This site on a Lysobacter cyclase asks a binder to handle charge and grease side by side. A helical stretch presents Arg58 and Arg66, while Ile6, Val62, Tyr86 and Trp88 offer nonpolar surface, with some hydrogen-bonding groups to satisfy. The structures and binding effects described here were all computed, and may be mistaken.

Target sequence: MHNEYIQVRYRVRDYARWRAVFDDDTVHQRKADVFVRHVLHDEKDPNQITLIAQIKNRAGPVSLSRRKNLDELIEKAGVLRDTVRYRWLGER

Starting nanobody: QVQLQESGGGLVQAGGSLRLSCAASGSISSIDGVGWYRQAPGKEREFVAAILTDGSTNYADSVKGRFTISRDNAKNTVYLQMNSLKPEDTAVYYCAVERLWRDRQDYWGQGTQVTVSS

Backbone model:
């Protein structure tokens, strides 16, 4: 079986604030079978974030995106909504 | 562009069953899946179920075990089998495109009425 992954990219207002909110959310990610393997930033722009997460299937990330408190989390973390991009990735 | 067409609603006694259909056409490669939502009078629209392009599914807790979402790829149609219906399932049901990230869901058609009588 090939592993499934998602890449998510976005810009944040402040890395340290974002990181604290992100780390607190880990339990919800694990419950959705989303396992972040890499937290990366652009070399020239530390506020441009790239996440690579291993997933069981696409239902996990989609269920996280439907959370009622998502708008509050996005605002608390300082994620710039218009910059969010994602790709479904497969392992070869 | 993806076009979605709902059908299959109606009046049914409590305990009964209905199957809703959502026929899809157009550029289906650009979507992450198809979901069902419902809106009862005086309430906000709520998520019911979704089936994603990899075949995985999600259900709202209130319908787990009673509703089954499925897909017929040959017909580009998504079905919602609703069993053990209760009066609180009464609502207009909408199918919609699923995307992981979107600003708003502007594609709400007419929907299909499901009425469950006591």
């Amino acid at each position: 079986m090939h592993n499934e992954y998602i890449q998510v990219r976005y810009r944040v207002r402040d890395y340290a604030r974002w990181r604290a909110v992100f780390d607190d959310d880990t339990v919800h990610q694990r419950k959705a079978d989303v396992f972040v393997r890499h937290v990366l930033h652009d070399e020239k722009d530390p506020n441009q974030i790239t996440l690579i997460a291993q997933i069981k299937n696409r239902a996990g990330p989609v269920s996280l995106s439907r959370r009622k408190n998502l708008d509050e989390l996005i605002e608390k973390a300082g994620v710039l909504r218009d910059t969010v991009r994602y790709r479904w990735l497969g392992e070869r | 562009q993806v076009q979605l067409q709902e059908s299959g609603g109606g009046l049914v006694q409590a305990g009964g069953s209905l199957r809703l259909s959502c026929a899809a056409s157009g550029s289906i490669s650009s979507i992450d899946g198809v979901g069902w939502y419902r809106q009862a009078p005086g309430k906000e629209r709520e998520f019911v179920a979704a089936i994603l392009t990899d075949g995985s599914t999600n259900y709202a807790d209130s319908v787990k075990g009673r509703f089954t979402i499925s897909r017929d790829n040959a017909k580009n149609t998504v079905y919602l089998q609703m069993n053990s219906l209760k009066p609180e399932d009464t609502a207009v049901y909408y199918c919609a495109v699923e995307r992981l990230w979107r600003d708003r869901q502007d594609y709400w058609g007419q929907g299909t009425q499901v009425t469950v009588s006591s």

Numbering is sequential along each chain, not by an antibody scheme. Changes were always made to the nanobody's current lead, initially the starting design.

The first trial changed aspartate 32 to leucine in CDR1 and tryptophan 101 to phenylalanine in CDR3, and the pair was predicted to be neutral. Asp32 had hydrogen-bonded to the target's Tyr86 and Trp88; leucine instead lay against Val62 and Trp88. Phenylalanine kept the target's Val84 and Tyr86 but gave up Ile74 and Arg81. New contacts may have offset the losses, and neither change was kept.

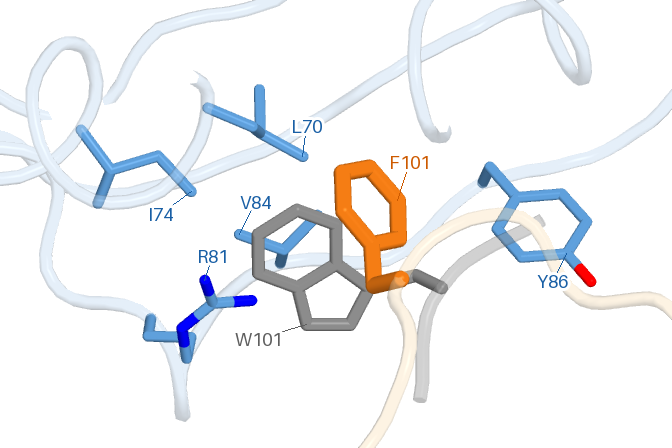
Tryptophan 101 to phenylalanine, with the old side chain gray, the new one orange, and target residues including Ile74, Val84 and Tyr86 blue. Dashes in these pictures mark polar contacts in a single prediction; some don't hold up in repeat predictions, and the text doesn't count them.

Trial 2 shortened glutamate 98 to aspartate in CDR3, and computed binding went down sharply. Glu98 had formed a salt bridge with the target's Arg66, and the variant could not be placed reliably. Since the charge was preserved, reach was probably the problem.

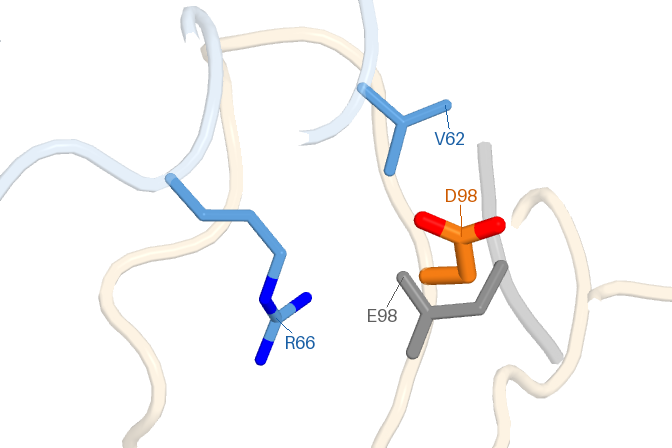
Glutamate 98 to aspartate, beside the target's Val62 and Arg66.

Aspartate 54 to threonine, in CDR2, was predicted in trial 3 to be strongly deleterious. The aspartate had rested against the target's Arg58 and hydrogen-bonded to its backbone. With threonine no dependable binding geometry emerged, suggesting that a hydroxyl could not replace the carboxylate.

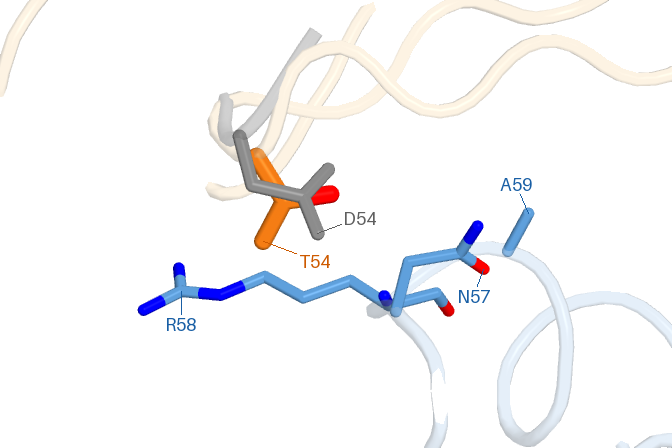
Aspartate 54 to threonine, laid onto the earlier pose near the target's Asn57, Arg58 and Ala59.

Trial 4 combined aspartate 54 to leucine with leucine 100 to glutamine, giving what was expected to be a much weaker binder. Leu100, in CDR3, had nestled among the target's Ile6, Pro61, Val62, Tyr86 and Trp88, an unpromising home for a polar amide. The variant's placement was uncertain, however, and the change at 54 might alone explain the loss.

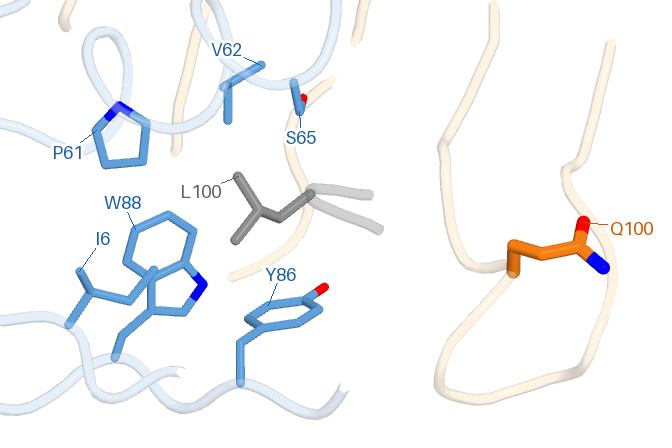
Leucine 100 to glutamine, laid onto the earlier pose among the target's Ile6, Val62, Tyr86 and Trp88.

In trial 5, aspartate 54 to serine was computed to be highly unfavorable, again without a trustworthy model of the complex. Serine is unbranched, so threonine's shape was unlikely to have been the whole difficulty.

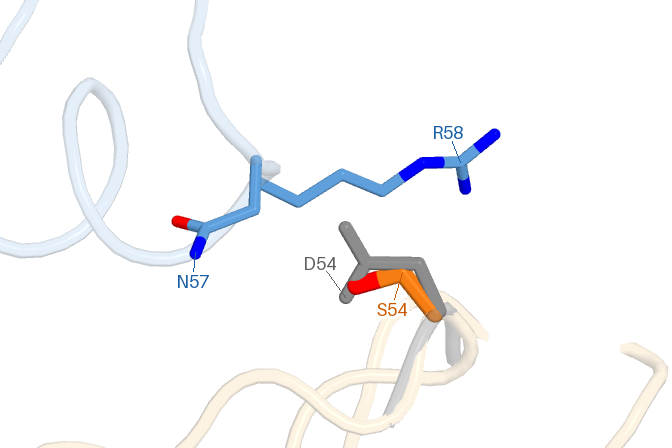
Aspartate 54 to serine, laid onto the earlier pose by the target's Asn57 and Arg58.

Serine 56 to arginine, trial 6, was predicted to destabilize the complex severely. This CDR2 serine had sat against the target's Asn57 and hydrogen-bonded to the Ala59 backbone. The variant found no convincing position, perhaps because a long cation fitted poorly there, close to the target's Arg58.

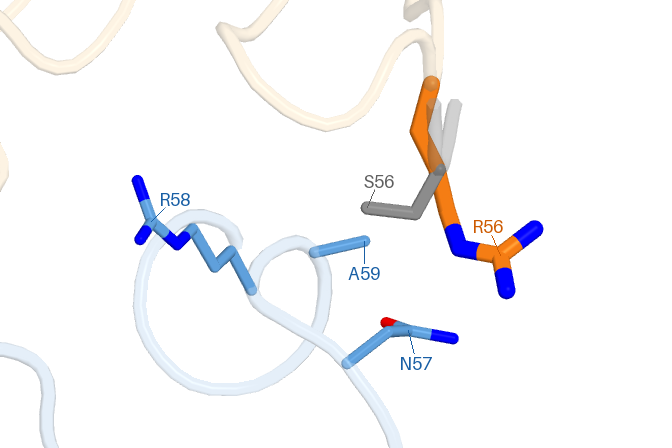
Serine 56 to arginine, near the target's Asn57, Arg58 and Ala59.

Trial 7 changed isoleucine 28 to phenylalanine in CDR1, and computed binding went up greatly. Neither residue touched the target consistently, so the contacts do not explain this, though the ring may have steadied the loop. This design became the current lead.

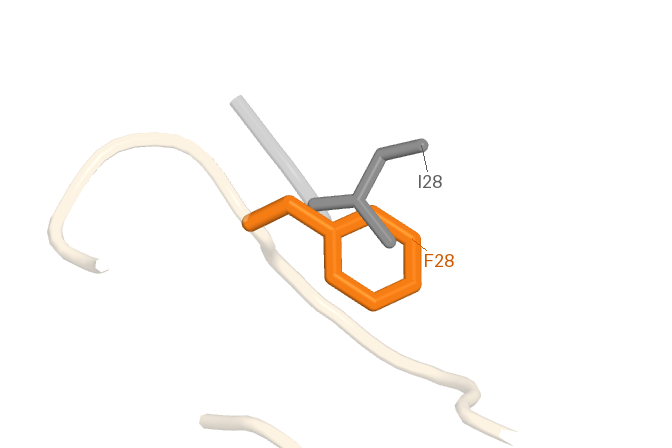
Isoleucine 28 to phenylalanine, with no target residue close enough to draw.

Aspartate 32 to isoleucine was predicted to be deleterious in trial 8. Isoleucine still touched the target's Tyr86 but lost the hydrogen bonds and Trp88, and the binder's Trp101 slipped off Tyr86. Leucine had retained Trp88 in the first trial, so engaging that ring may matter more than polarity alone.

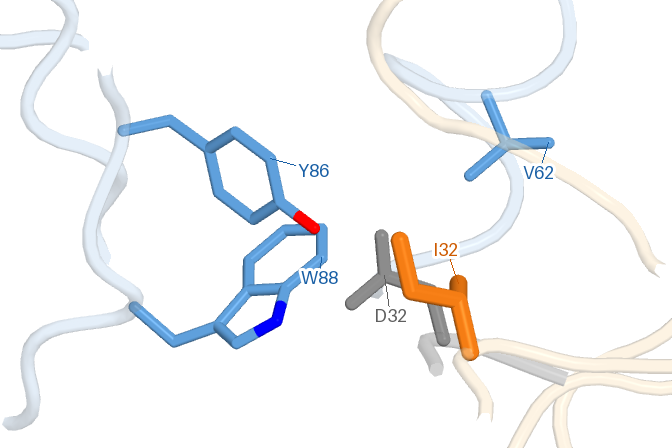
Aspartate 32 to isoleucine, with the target's Val62, Tyr86 and Trp88.

For trial 9, aspartate 32 to glycine came with leucine 52 to tryptophan, and computed binding went down steeply. Leu52, in CDR2, had fitted against the target's Arg58, Ala59 and Val62, where an indole might be too bulky, while glycine removed the side chain serving Tyr86 and Trp88. No reliable complex emerged, and the effects could not be separated.

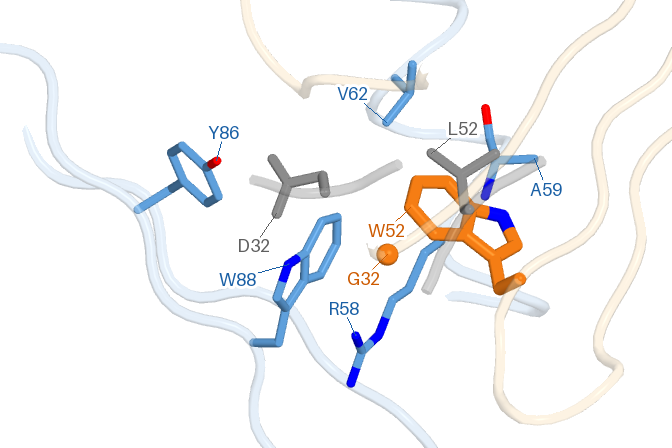
Leucine 52 to tryptophan and aspartate 32 to glycine, with the target's Arg58, Val62, Tyr86 and Trp88.

Trial 10, aspartate 54 to glycine, was expected to give a far weaker binder. Glycine only grazed the target's Arg58, and the hydrogen bond to its backbone was gone. Added flexibility apparently could not make up for the missing side chain.

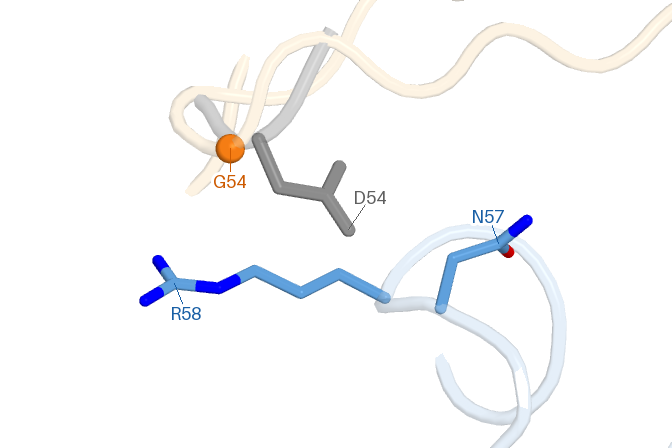
Aspartate 54 to glycine, beside the target's Asn57 and Arg58.

Asparagine 58 to alanine, in CDR2, was predicted in trial 11 to stabilize the complex. The asparagine had touched the target's Ala59 and hydrogen-bonded to Arg66; alanine merely brushed Ala59 and Ser63. Arg66 now bonded to the binder's Tyr37 and the backbone of Arg99 and Leu100, so removing the amide may have freed it for better partners. The change joined Phe28 in the current lead.

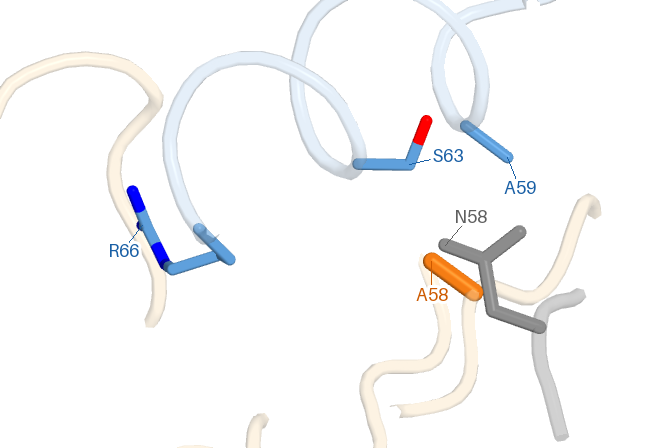
Asparagine 58 to alanine, near the target's Ala59, Ser63 and Arg66.

Trial 12 made aspartate 32 to glycine alone, which was computed to be very unfavorable. Position 32 ceased to hold the target, the binder's Leu100 lost the target's Trp88, and Trp101 lost a hydrogen bond to the target's Arg81 backbone. The side chain at 32 thus seemed to support CDR3 too, and its removal could have sufficed for the result of trial 9.

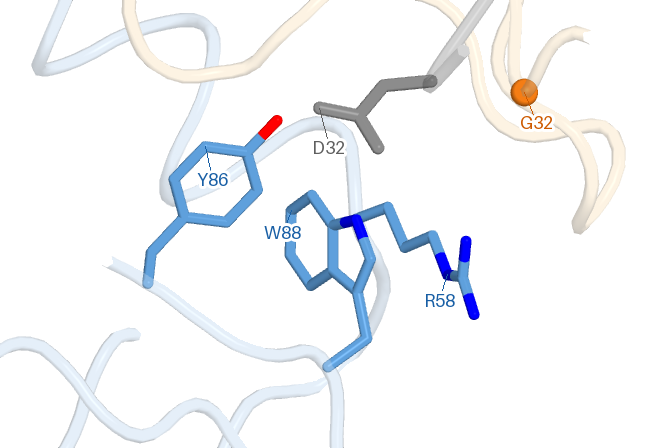
Aspartate 32 to glycine, with the target's Arg58, Tyr86 and Trp88.

With leucine 52 to glutamate and threonine 53 to glutamate, trial 13 was predicted to destabilize the complex greatly. Thr53 had hydrogen-bonded to the target's Arg58, and the variant had no dependable placement. Acids might seem apt near an arginine, but these may have crowded the binder's Asp54 or put charge against the target's nonpolar Ala59 and Val62.

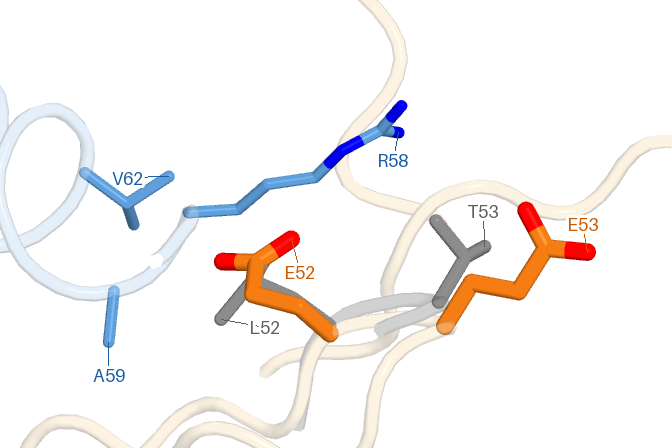
Leucine 52 and threonine 53 to glutamate, laid onto the earlier pose by the target's Arg58, Ala59 and Val62.

Trial 14 paired aspartate 32 to glycine with glutamate 98 to valine, and computed binding went far down. Valine could not form the salt bridge to the target's Arg66, and the complex was poorly defined. Because the glycine was already costly alone, this said little about valine.

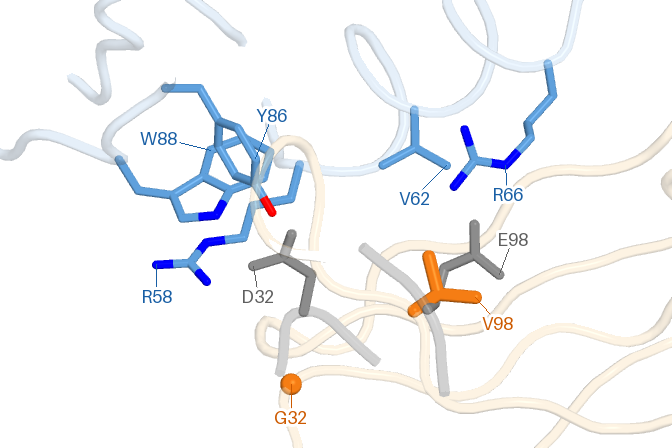
Aspartate 32 to glycine and glutamate 98 to valine, laid onto the earlier pose with the target's Arg66, Tyr86 and Trp88.

Aspartate 54 to alanine, in trial 15, was predicted to be severely deleterious. Alanine made no lasting contact, and the binder's Thr53 also lost its hydrogen bond to the target's Arg58. Every replacement at 54 had lacked the carboxylate, which plausibly anchored this loop where the target's helix begins.

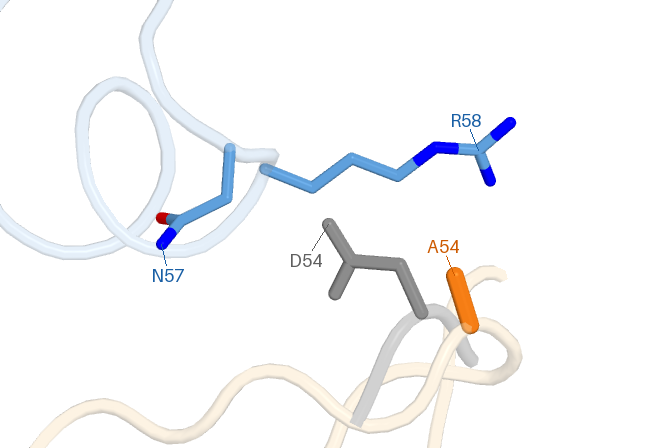
Aspartate 54 to alanine, next to the target's Asn57 and Arg58.

Trial 16 changed arginine 99 to tryptophan in CDR3 and left computed binding essentially unchanged. Both residues hydrogen-bonded to the target's Arg66 through their backbone, which probably explains the indifference to the side chain. Arginine stayed.

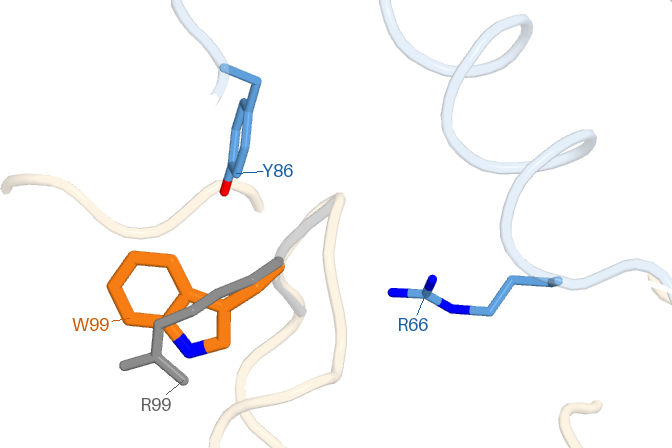
Arginine 99 to tryptophan, with the target's Arg66 and Tyr86.

In trial 17, alanine 58 to aspartate and aspartate 103 to isoleucine were together predicted to be beneficial. Asp58 formed a salt bridge with the target's Arg66, which gave up its bonds to the binder's Tyr37, Arg99 and Leu100, while Leu100 picked up the target's Ile6. Position 103, in CDR3, only skimmed the target's Arg81 and Asp82 either way. The salt bridge is an attractive explanation, but neither change was tested alone. Both entered the current lead.

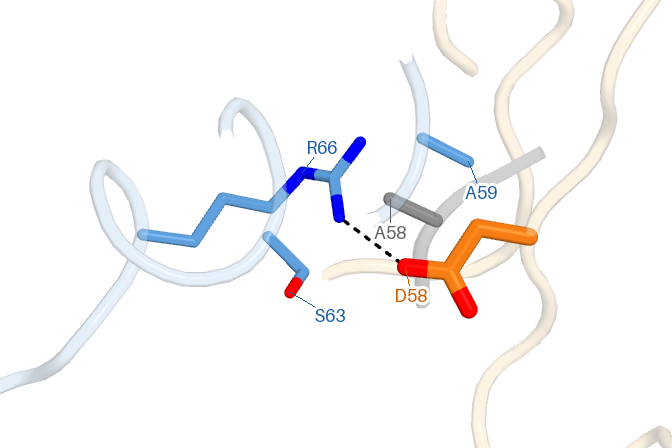
Alanine 58 to aspartate, near the target's Ala59, Ser63 and Arg66.

Tryptophan 101 to leucine, trial 18, was expected to make a weaker binder. The indole had spanned the target's Ile74, Arg81, Val84 and Tyr86 and hydrogen-bonded to the Arg81 backbone. Leucine kept only Val84, and a new salt bridge from the binder's Glu44 to the target's Lys68 did not compensate. With phenylalanine tolerated in the first trial's pair, this patch seemed to prefer an aromatic ring.

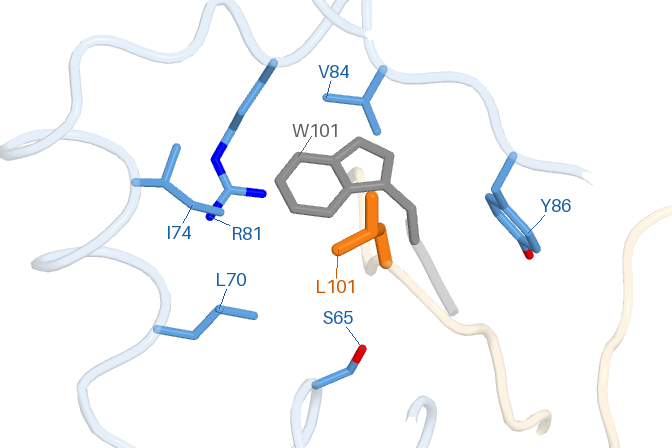
Tryptophan 101 to leucine, among the target's Ile74, Arg81, Val84 and Tyr86.

The best design was therefore that of trial 17, carrying Phe28, Asp58 and Ile103. It had a confidently modelled interface and was expected to be a much stronger binder than the start.

Final nanobody: QVQLQESGGGLVQAGGSLRLSCAASGSFSSIDGVGWYRQAPGKEREFVAAILTDGSTDYADSVKGRFTISRDNAKNTVYLQMNSLKPEDTAVYYCAVERLWRIRQDYWGQGTQVTVSS

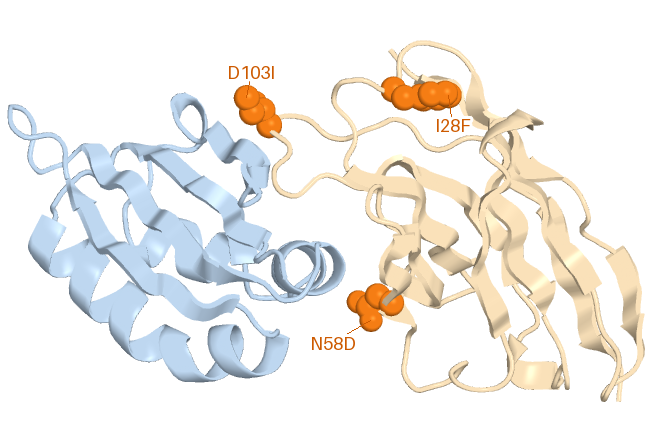
The final complex, target pale blue and binder pale orange, with side chains that differ from the start as orange spheres.

The predictions favor a binder that meets this target's arginines with precisely placed acids: Asp54 at the backbone of the target's Arg58, and the long Glu98 at Arg66, joined in the best design by Asp58. The nonpolar surface appears to want leucines at binder positions 52 and 100, though neither was changed alone, and an aromatic ring at 101. Position 32 needs a side chain that engages the target's Trp88, with aspartate also bonding to Tyr86. Phenylalanine is favored at 28 despite making no steady contact, while 99 seems permissive. The predictions argue against removing the carboxylate at 54, shortening 98, or placing glycine or isoleucine at 32, arginine at 56, leucine at 101, or paired glutamates at 52 and 53.